# Varying a nanobody against a DUF1330 protein

The target was a DUF1330 domain-containing protein from Gammaproteobacteria.

Target sequence: MEQKTPAYFIFNVTIHDYEAIKPYQEKVSSTYKPYGGKALVLTNNFETIEGNPLQGHLVILQFEDIQQAHAWHGSKAYQEILPYREKASTTNAWLVEGIFTK

Starting nanobody, numbered sequentially along the chain: EVQLLESGGGEVQPGGSLRLSCAASGFTFSQQYEHWYRQAPGKQREWVSTITNNGTTIYASSVKGRFTISRDNAKNTLYLQMSSLRAEDTAVYYCAKDGVDRDRFIFEFYWGQGTLVTVKP

The two are predicted to dock like this:
């Protein structure tokens, strides 16, 4: 049985200029959808169960595989809007592979 | 139903002060980021200030040092204390809370109706 390994981009964004971030926020979904990207988590409201509170905005995007995730991130459409997020925020971004599901 | 109702706007002389309030209902106020935005005639709505659920405050450069955002979770009320007001601060002021457009999978705000602040030239 052939199985797919999904890939997840995880962003934790601390916004320090909510005006400057607007062009990124308005356009980013149109950049990942052609690559099969889906937003699974969009929040800045966290319940701390254990440890230090998570802050900022959390975004989790799912892609069918890591190749699609890299293709999106390197795409012209995404790279054109990335500077708006970089100017307006301090961001950590991680790309991880998920677990096969049958 | 989410409701946000601004009040406290009015006319003021340059250098004057006003305190805006935003009464919130229909959600757990203490768990939310809250924002102030403003829209001057003929201009797009612009961000003014944000207070996070843990009380961290941030400000647009144009208002930093003159405006103070605060919240009272017991009263479900957001505040904007404005001082050293200038003619350029004339605008309709809106409070906003974060939300999500579940059909488009993007962040989106819920907006109040606005309160007018006029700083005389």
């Amino acid at each position: 049985m052939e199985q797919k390994t999904p890939a997840y981009f995880i962003f934790n964004v601390t916004i320090h200029d909510y005006e400057a971030i607007k062009p990124y926020q308005e356009k980013v979904s149109s950049t990942y959808k052609p690559y099969g990207g889906k937003a699974l988590v969009l929040t800045n409201n966290f319940e701390t169960i254990e440890g230090n509170p998570l802050q900022g905005h959390l975004v989790i995007l799912q892609f069918e595989d890591i190749q699609q995730a890299h293709a999106w991130h390197g795409s012209k459409a995404y790279q054109e809007i990335l500077p708006y997020r970089e100017k307006a925020s301090t961001t950590n971004a991680w790309l991880v592979e998920g677990i096969f599901t049958k | 139903e989410v409701q946000l109702l601004e009040s406290g706007g009015g006319e003021v002389q340059p250098g004057g002060s006003l305190r805006l309030s935003c009464a919130a209902s229909g959600f757990t106020f203490s768990q939310q980021y809250e924002h102030w935005y403003r829209q001057a005639p003929g201009k797009q709505r612009e961000w003014v200030s944000t207070i996070t659920n843990n009380g961290t405050t941030i400000y647009a450069s144009s208002v930093k040092g003159r405006f103070t955002i605060s919240r009272d979770n017991a009263k479900n009320t957001l505040y904007l204390q404005m001082s050293s007001l200038r003619a350029e601060d004339t605008a309709v002021y809106y409070c906003a809370k974060d939300g999500v457009d579940r059909d488009r999978f993007i962040f989106e705000f819920y907006w109040g109706q606005g309160t007018l602040v006029t700083v005389k030239p």

Every complex described here was modelled, and every binding outcome is a prediction drawn from those models rather than a measurement.

## CDR1 and CDR2 beside the target's loops

The first candidate, N53Y in CDR2, was predicted to bind worse than the starting design, which remained the incumbent. The binder's Asn53 had no consistent partner on the target. The tyrosine variant could not be placed reliably, so the contacts did not explain the loss.

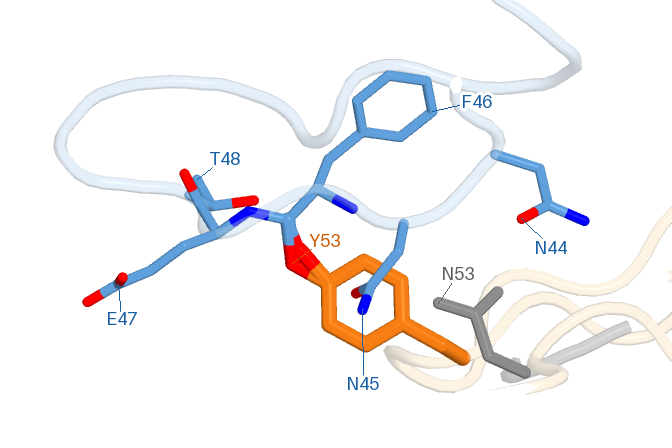
N53Y, with the old side chain in gray, the new one in orange and target residues Asn44 to Thr48 in blue. Here and below, any dashes link polar atoms that lie close in one sampled model; the text goes by what most predictions agree on, which may be fewer bonds.

Y33V, in CDR1, had a negative predicted effect. The binder's Tyr33 had rested against target Asn44 and His57 and hydrogen-bonded to the backbone of target Gly56. The variant's pose was uncertain, but valine, short and without a hydroxyl, probably could not do the same work.

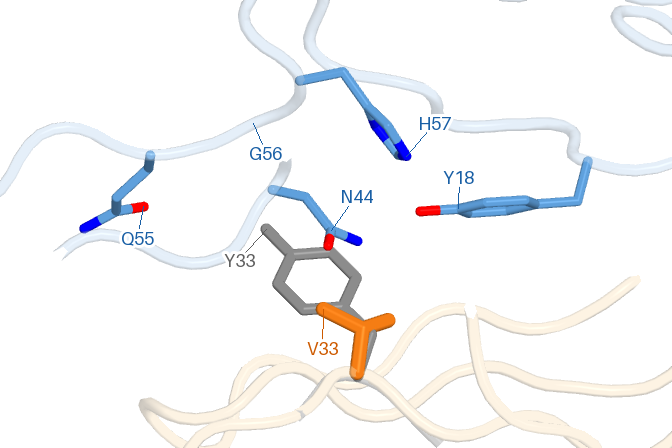
Y33V overlaid on the earlier pose, near target Asn44, Gly56 and His57.

With Q31F, also in CDR1, the nanobody was predicted to bind worse. Its Gln31 had only grazed target Asn45. No dependable pose emerged, though a hydrophobic ring may be a poor neighbour for that polar amide.

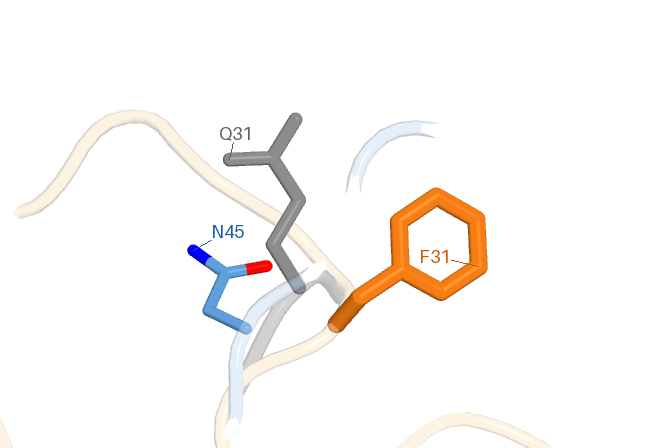
Q31F overlaid on the earlier pose, beside target Asn45.

Pairing N53Y with N54D in CDR2 gave a negative predicted effect. Of the two original asparagines, only Asn54 had reached the target, brushing its Gln55. The model did not settle on an arrangement, leaving the aspartate's role unclear.

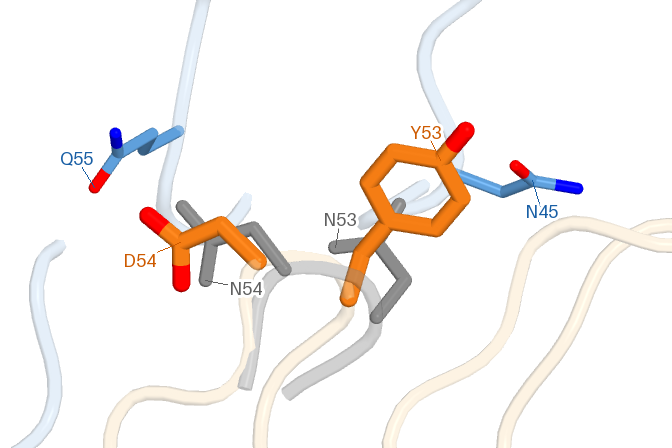
N53Y and N54D overlaid on the earlier pose, with target Asn45 and Gln55.

## CDR3 along the target's helix and strand, and CDR1 at Asn45

The CDR3 swap I106E was predicted to bind better and became the incumbent. The binder's Ile106 had made only glancing contact with target Ser29 and Leu42. Glu106 lay against Ser29, hydrogen-bonded to it and formed a salt bridge with target Lys33. A helix face offering a hydroxyl and a positive charge apparently suited a carboxylate more than a hydrocarbon.

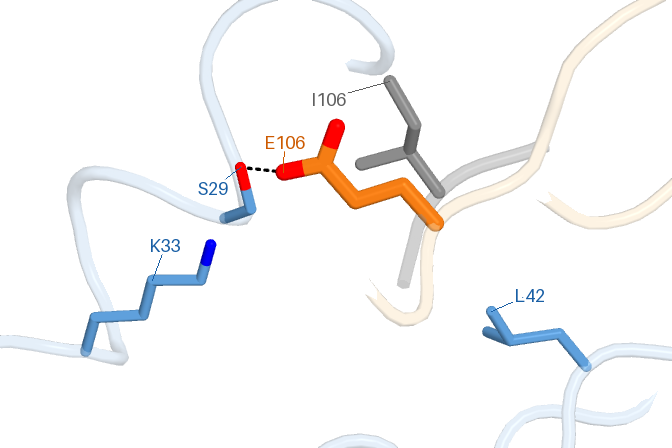
I106E with target Ser29, Lys33 and Leu42.

Next door, F107M had a strongly negative predicted effect. The binder's Phe107 had sat on the hydrophobic target residues Leu42 and Val59. Flexible methionine may have covered that patch less well in this background, but its placement was too uncertain to tell.

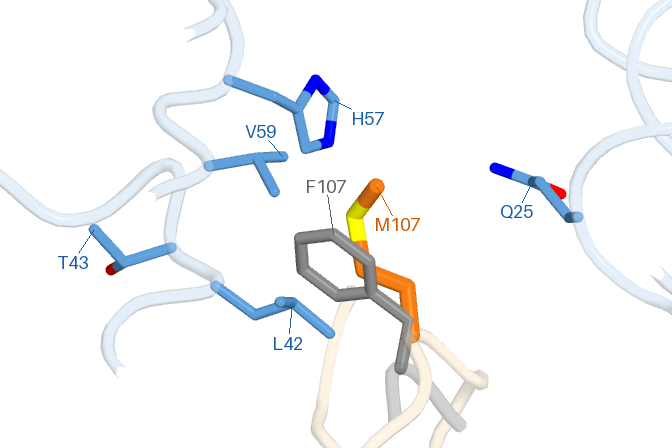
F107M with target Gln25, Leu42, His57 and Val59.

Back in CDR1, the Q31T candidate was predicted to bind far worse. In the incumbent, Gln31 had hydrogen-bonded to target Asn45. Threonine is polar too, but perhaps too short to span the gap; there was no trustworthy pose to check.

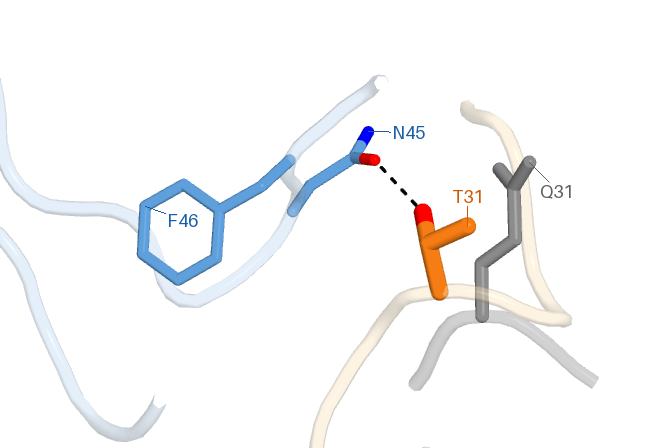
Q31T with target Asn45 and Phe46.

For F105R in CDR3, the predicted effect was strongly positive, and the swap joined I106E in the incumbent. The binder's Phe105 had merely skimmed target Tyr32, Ala39 and Leu42. Arg105 lay along target Lys38 and Ala39 and hydrogen-bonded to the Ala39 backbone. This brought its positive charge close to that of Lys38, but the closer fit and the bond to the strand seemingly outweighed any repulsion.

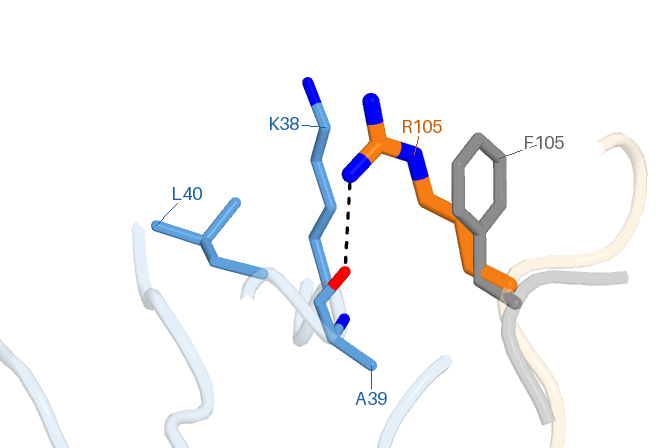
F105R with target Lys38, Ala39 and Leu40.

## CDR1 around target Asn44, and CDR3 at the strand

Y33L was predicted to bind far worse than this new incumbent. The binder's Tyr33 had leaned on target Asn44, and the leucine variant found no convincing pose. Hydrophobic bulk alone seemed a poor substitute for the flat ring.

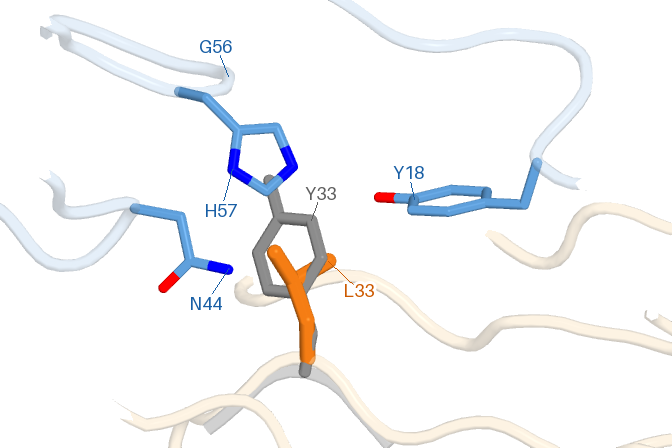
Y33L overlaid on the earlier pose, near target Tyr18, Asn44 and His57.

Together, Y33M and R105W had a strongly negative predicted effect. They removed both the tyrosine against target Asn44 and the arginine bonded to target Ala39. The resulting complex was poorly defined, and the loss could not be divided between the swaps.

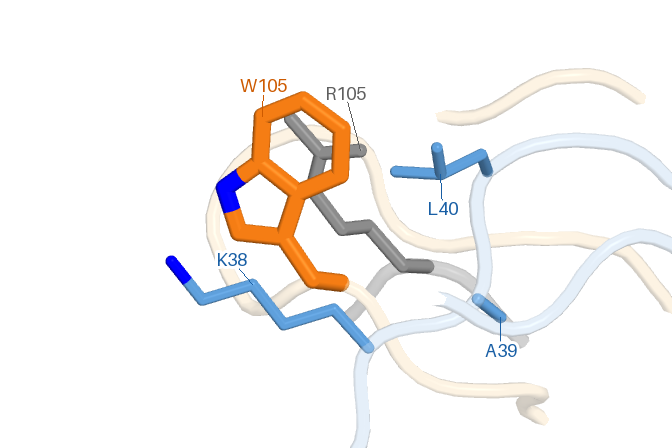
R105W with target Lys38, Ala39 and Leu40.

A candidate carrying Q31N and H35I in CDR1 was predicted to bind much worse. The binder's Gln31 had touched target Asn45, while its His35 had packed against target Tyr18. A shorter amide or a missing ring could each have mattered, but no reliable pose distinguished them.

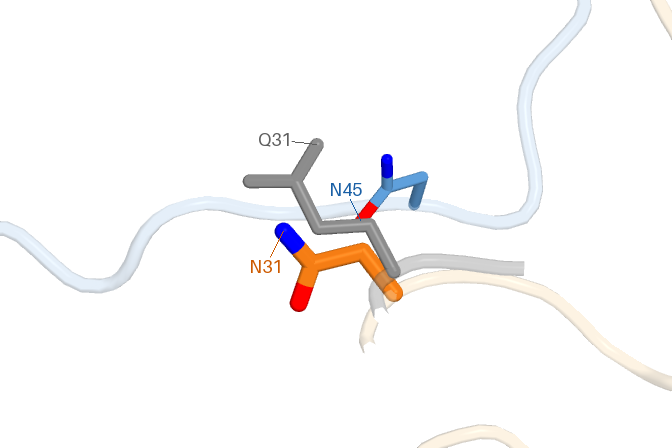
Q31N beside target Asn45.

The predicted effect of Y33Q was strongly negative. Glutamine can hydrogen-bond but lacks the aromatic face that the binder's Tyr33 had offered target Asn44. Although the variant could not be positioned with confidence, the result suggested that polarity alone was also insufficient.

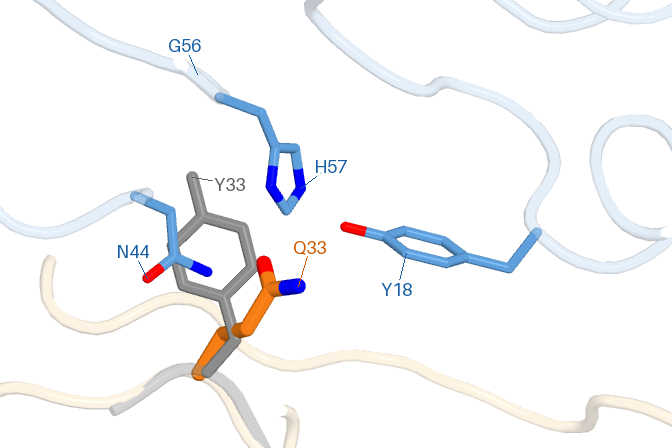
Y33Q overlaid on the earlier pose, near target Asn44, Gly56 and His57.

## CDR3 facing target Asn44 and Leu42

Combining D98P and F107Y in CDR3 produced a candidate predicted to bind far worse. The binder's Asp98 had hydrogen-bonded to target Asn44, whereas proline only rested against it. Tyr107 grazed target Leu42, as Phe107 had, and also target His57. The binder's Tyr33 regained its bond to the backbone of target Gly56, evidently not enough to compensate. The lost carboxylate or a stiffened loop may have been responsible, though neither swap was tested alone.

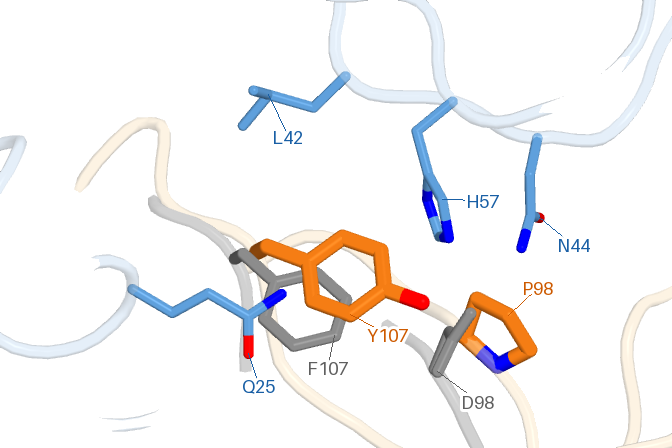
D98P and F107Y with target Gln25, Leu42, Asn44 and His57.

At the same positions, D98E with F107M had a positive predicted effect, and both swaps were carried forward. Where Asp98 had bonded only to target Asn44, the longer Glu98 hydrogen-bonded to target Tyr18, Asn44 and His57. Met107 exchanged phenylalanine's faint contact with target Leu42 for packing against target Gln25. Elsewhere, binder Asn53 bonded to the backbone of target Asn44, and binder Phe109 settled against target Tyr18.

Since F107M had fared badly alone, it is tempting to credit glutamate's reach. That earlier candidate lacked Arg105, however, so the gain could be assigned only to the pair.

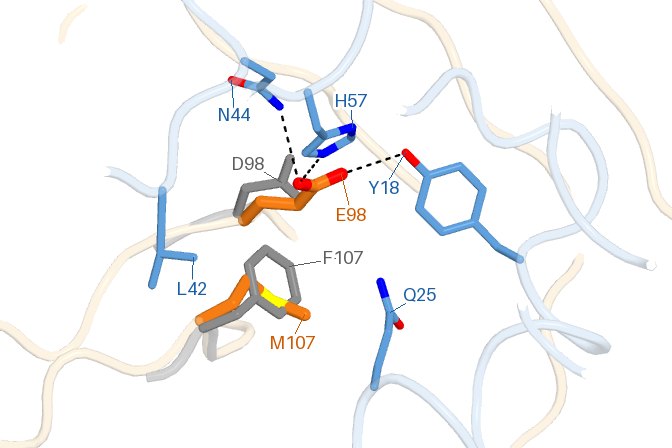
D98E and F107M with target Tyr18, Gln25, Asn44 and His57.

## The loops surrounding target Asn44 and His57

N53Q in CDR2 with M107S in CDR3 was predicted to bind worse. The backbone hydrogen bond made by binder position 53 moved from target Asn44 to target Gly56. The small Ser107 gave up the packing against target Gln25 and scarcely reached target Leu42. New contacts, including a bond from binder Asn54 to target Gln55, apparently did not cover the cost, which could have come from either swap.

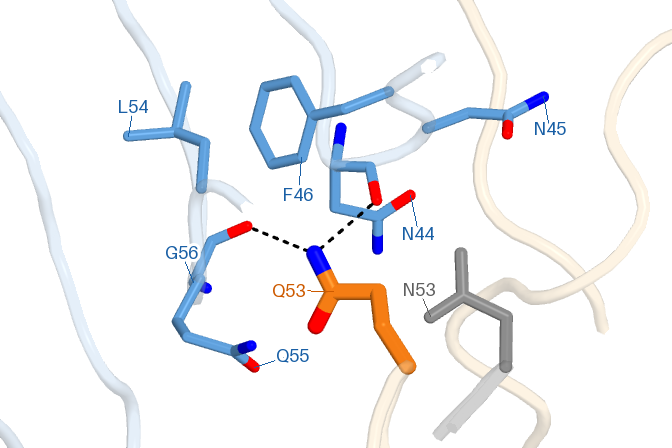
N53Q with target Asn44, Gln55 and Gly56.

For H35Y in CDR1, the predicted effect was strongly negative. Locally the tyrosine looked attractive, keeping histidine's contact with target Tyr18 and adding a hydrogen bond to target Asn44. But the surroundings rearranged: despite some other gains, binder Glu98 lost its bond to target Tyr18, binder Asn53 its bond to target Asn44, and binder Gln31 its contact with target Asn45. The larger ring probably disturbed a network worth more than the bonds it brought.

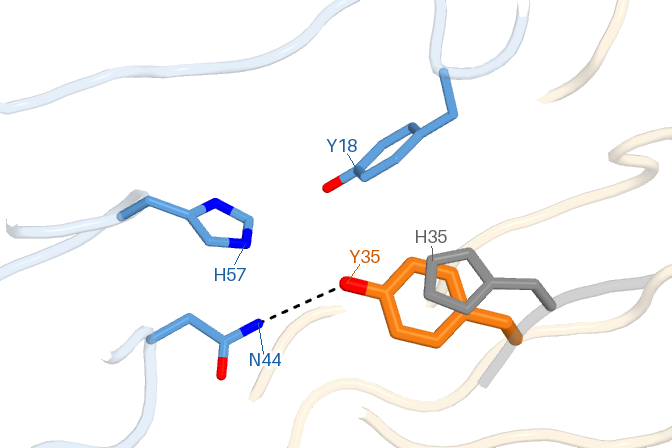
H35Y with target Tyr18, Asn44 and His57.

Y33L, now made in the incumbent carrying Glu98 and Met107, was predicted to bind far worse. Leucine met target Asn44 and His57 as tyrosine had, while binder Phe109 lost contact with target Tyr18. That change only partly explained so large a drop.

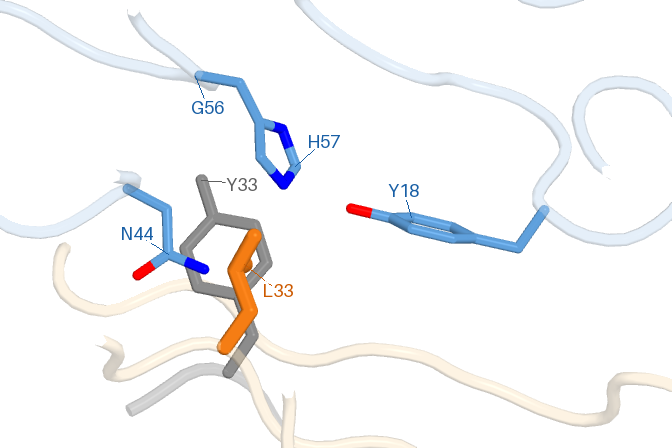
Y33L with target Tyr18, Asn44, Gly56 and His57.

## The whole interface

The best design carried D98E, F105R, I106E and F107M, all in CDR3. It was predicted to bind far better than the start, and its interface was modelled with confidence.

Final sequence: EVQLLESGGGEVQPGGSLRLSCAASGFTFSQQYEHWYRQAPGKQREWVSTITNNGTTIYASSVKGRFTISRDNAKNTLYLQMSSLRAEDTAVYYCAKEGVDRDRREMEFYWGQGTLVTVKP

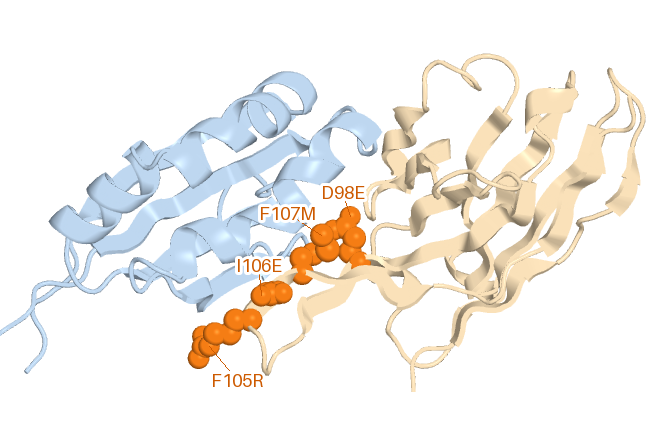
The final complex, with the target in pale blue, the binder in pale orange and side chains that differ from the start as orange spheres.

Against this target, the predictions favor long, charged CDR3 side chains that reach specific partners: arginine at 105 for the backbone of target Ala39, and glutamate at 106 for target Ser29 and Lys33. They also favor glutamate at 98, bridging target Tyr18, Asn44 and His57, when paired with methionine at 107 against target Gln25.

In the other loops, they favor keeping the binder's aromatic Tyr33 against target Asn44 and His57, its compact His35 against target Tyr18, and its amides Gln31 and Asn53 at target Asn45 and Asn44. Binder Trp47, Thr50, Ile58 and Phe109 also surrounded target Tyr18, though none was varied.

The predictions argue against replacing Tyr33 with an aliphatic or amide side chain, shortening Gln31, or putting large rings at binder positions 31, 35 and 53. The swaps that helped on their own turned a loosely engaged hydrophobic residue into a charged one with a hydrogen-bond partner in reach.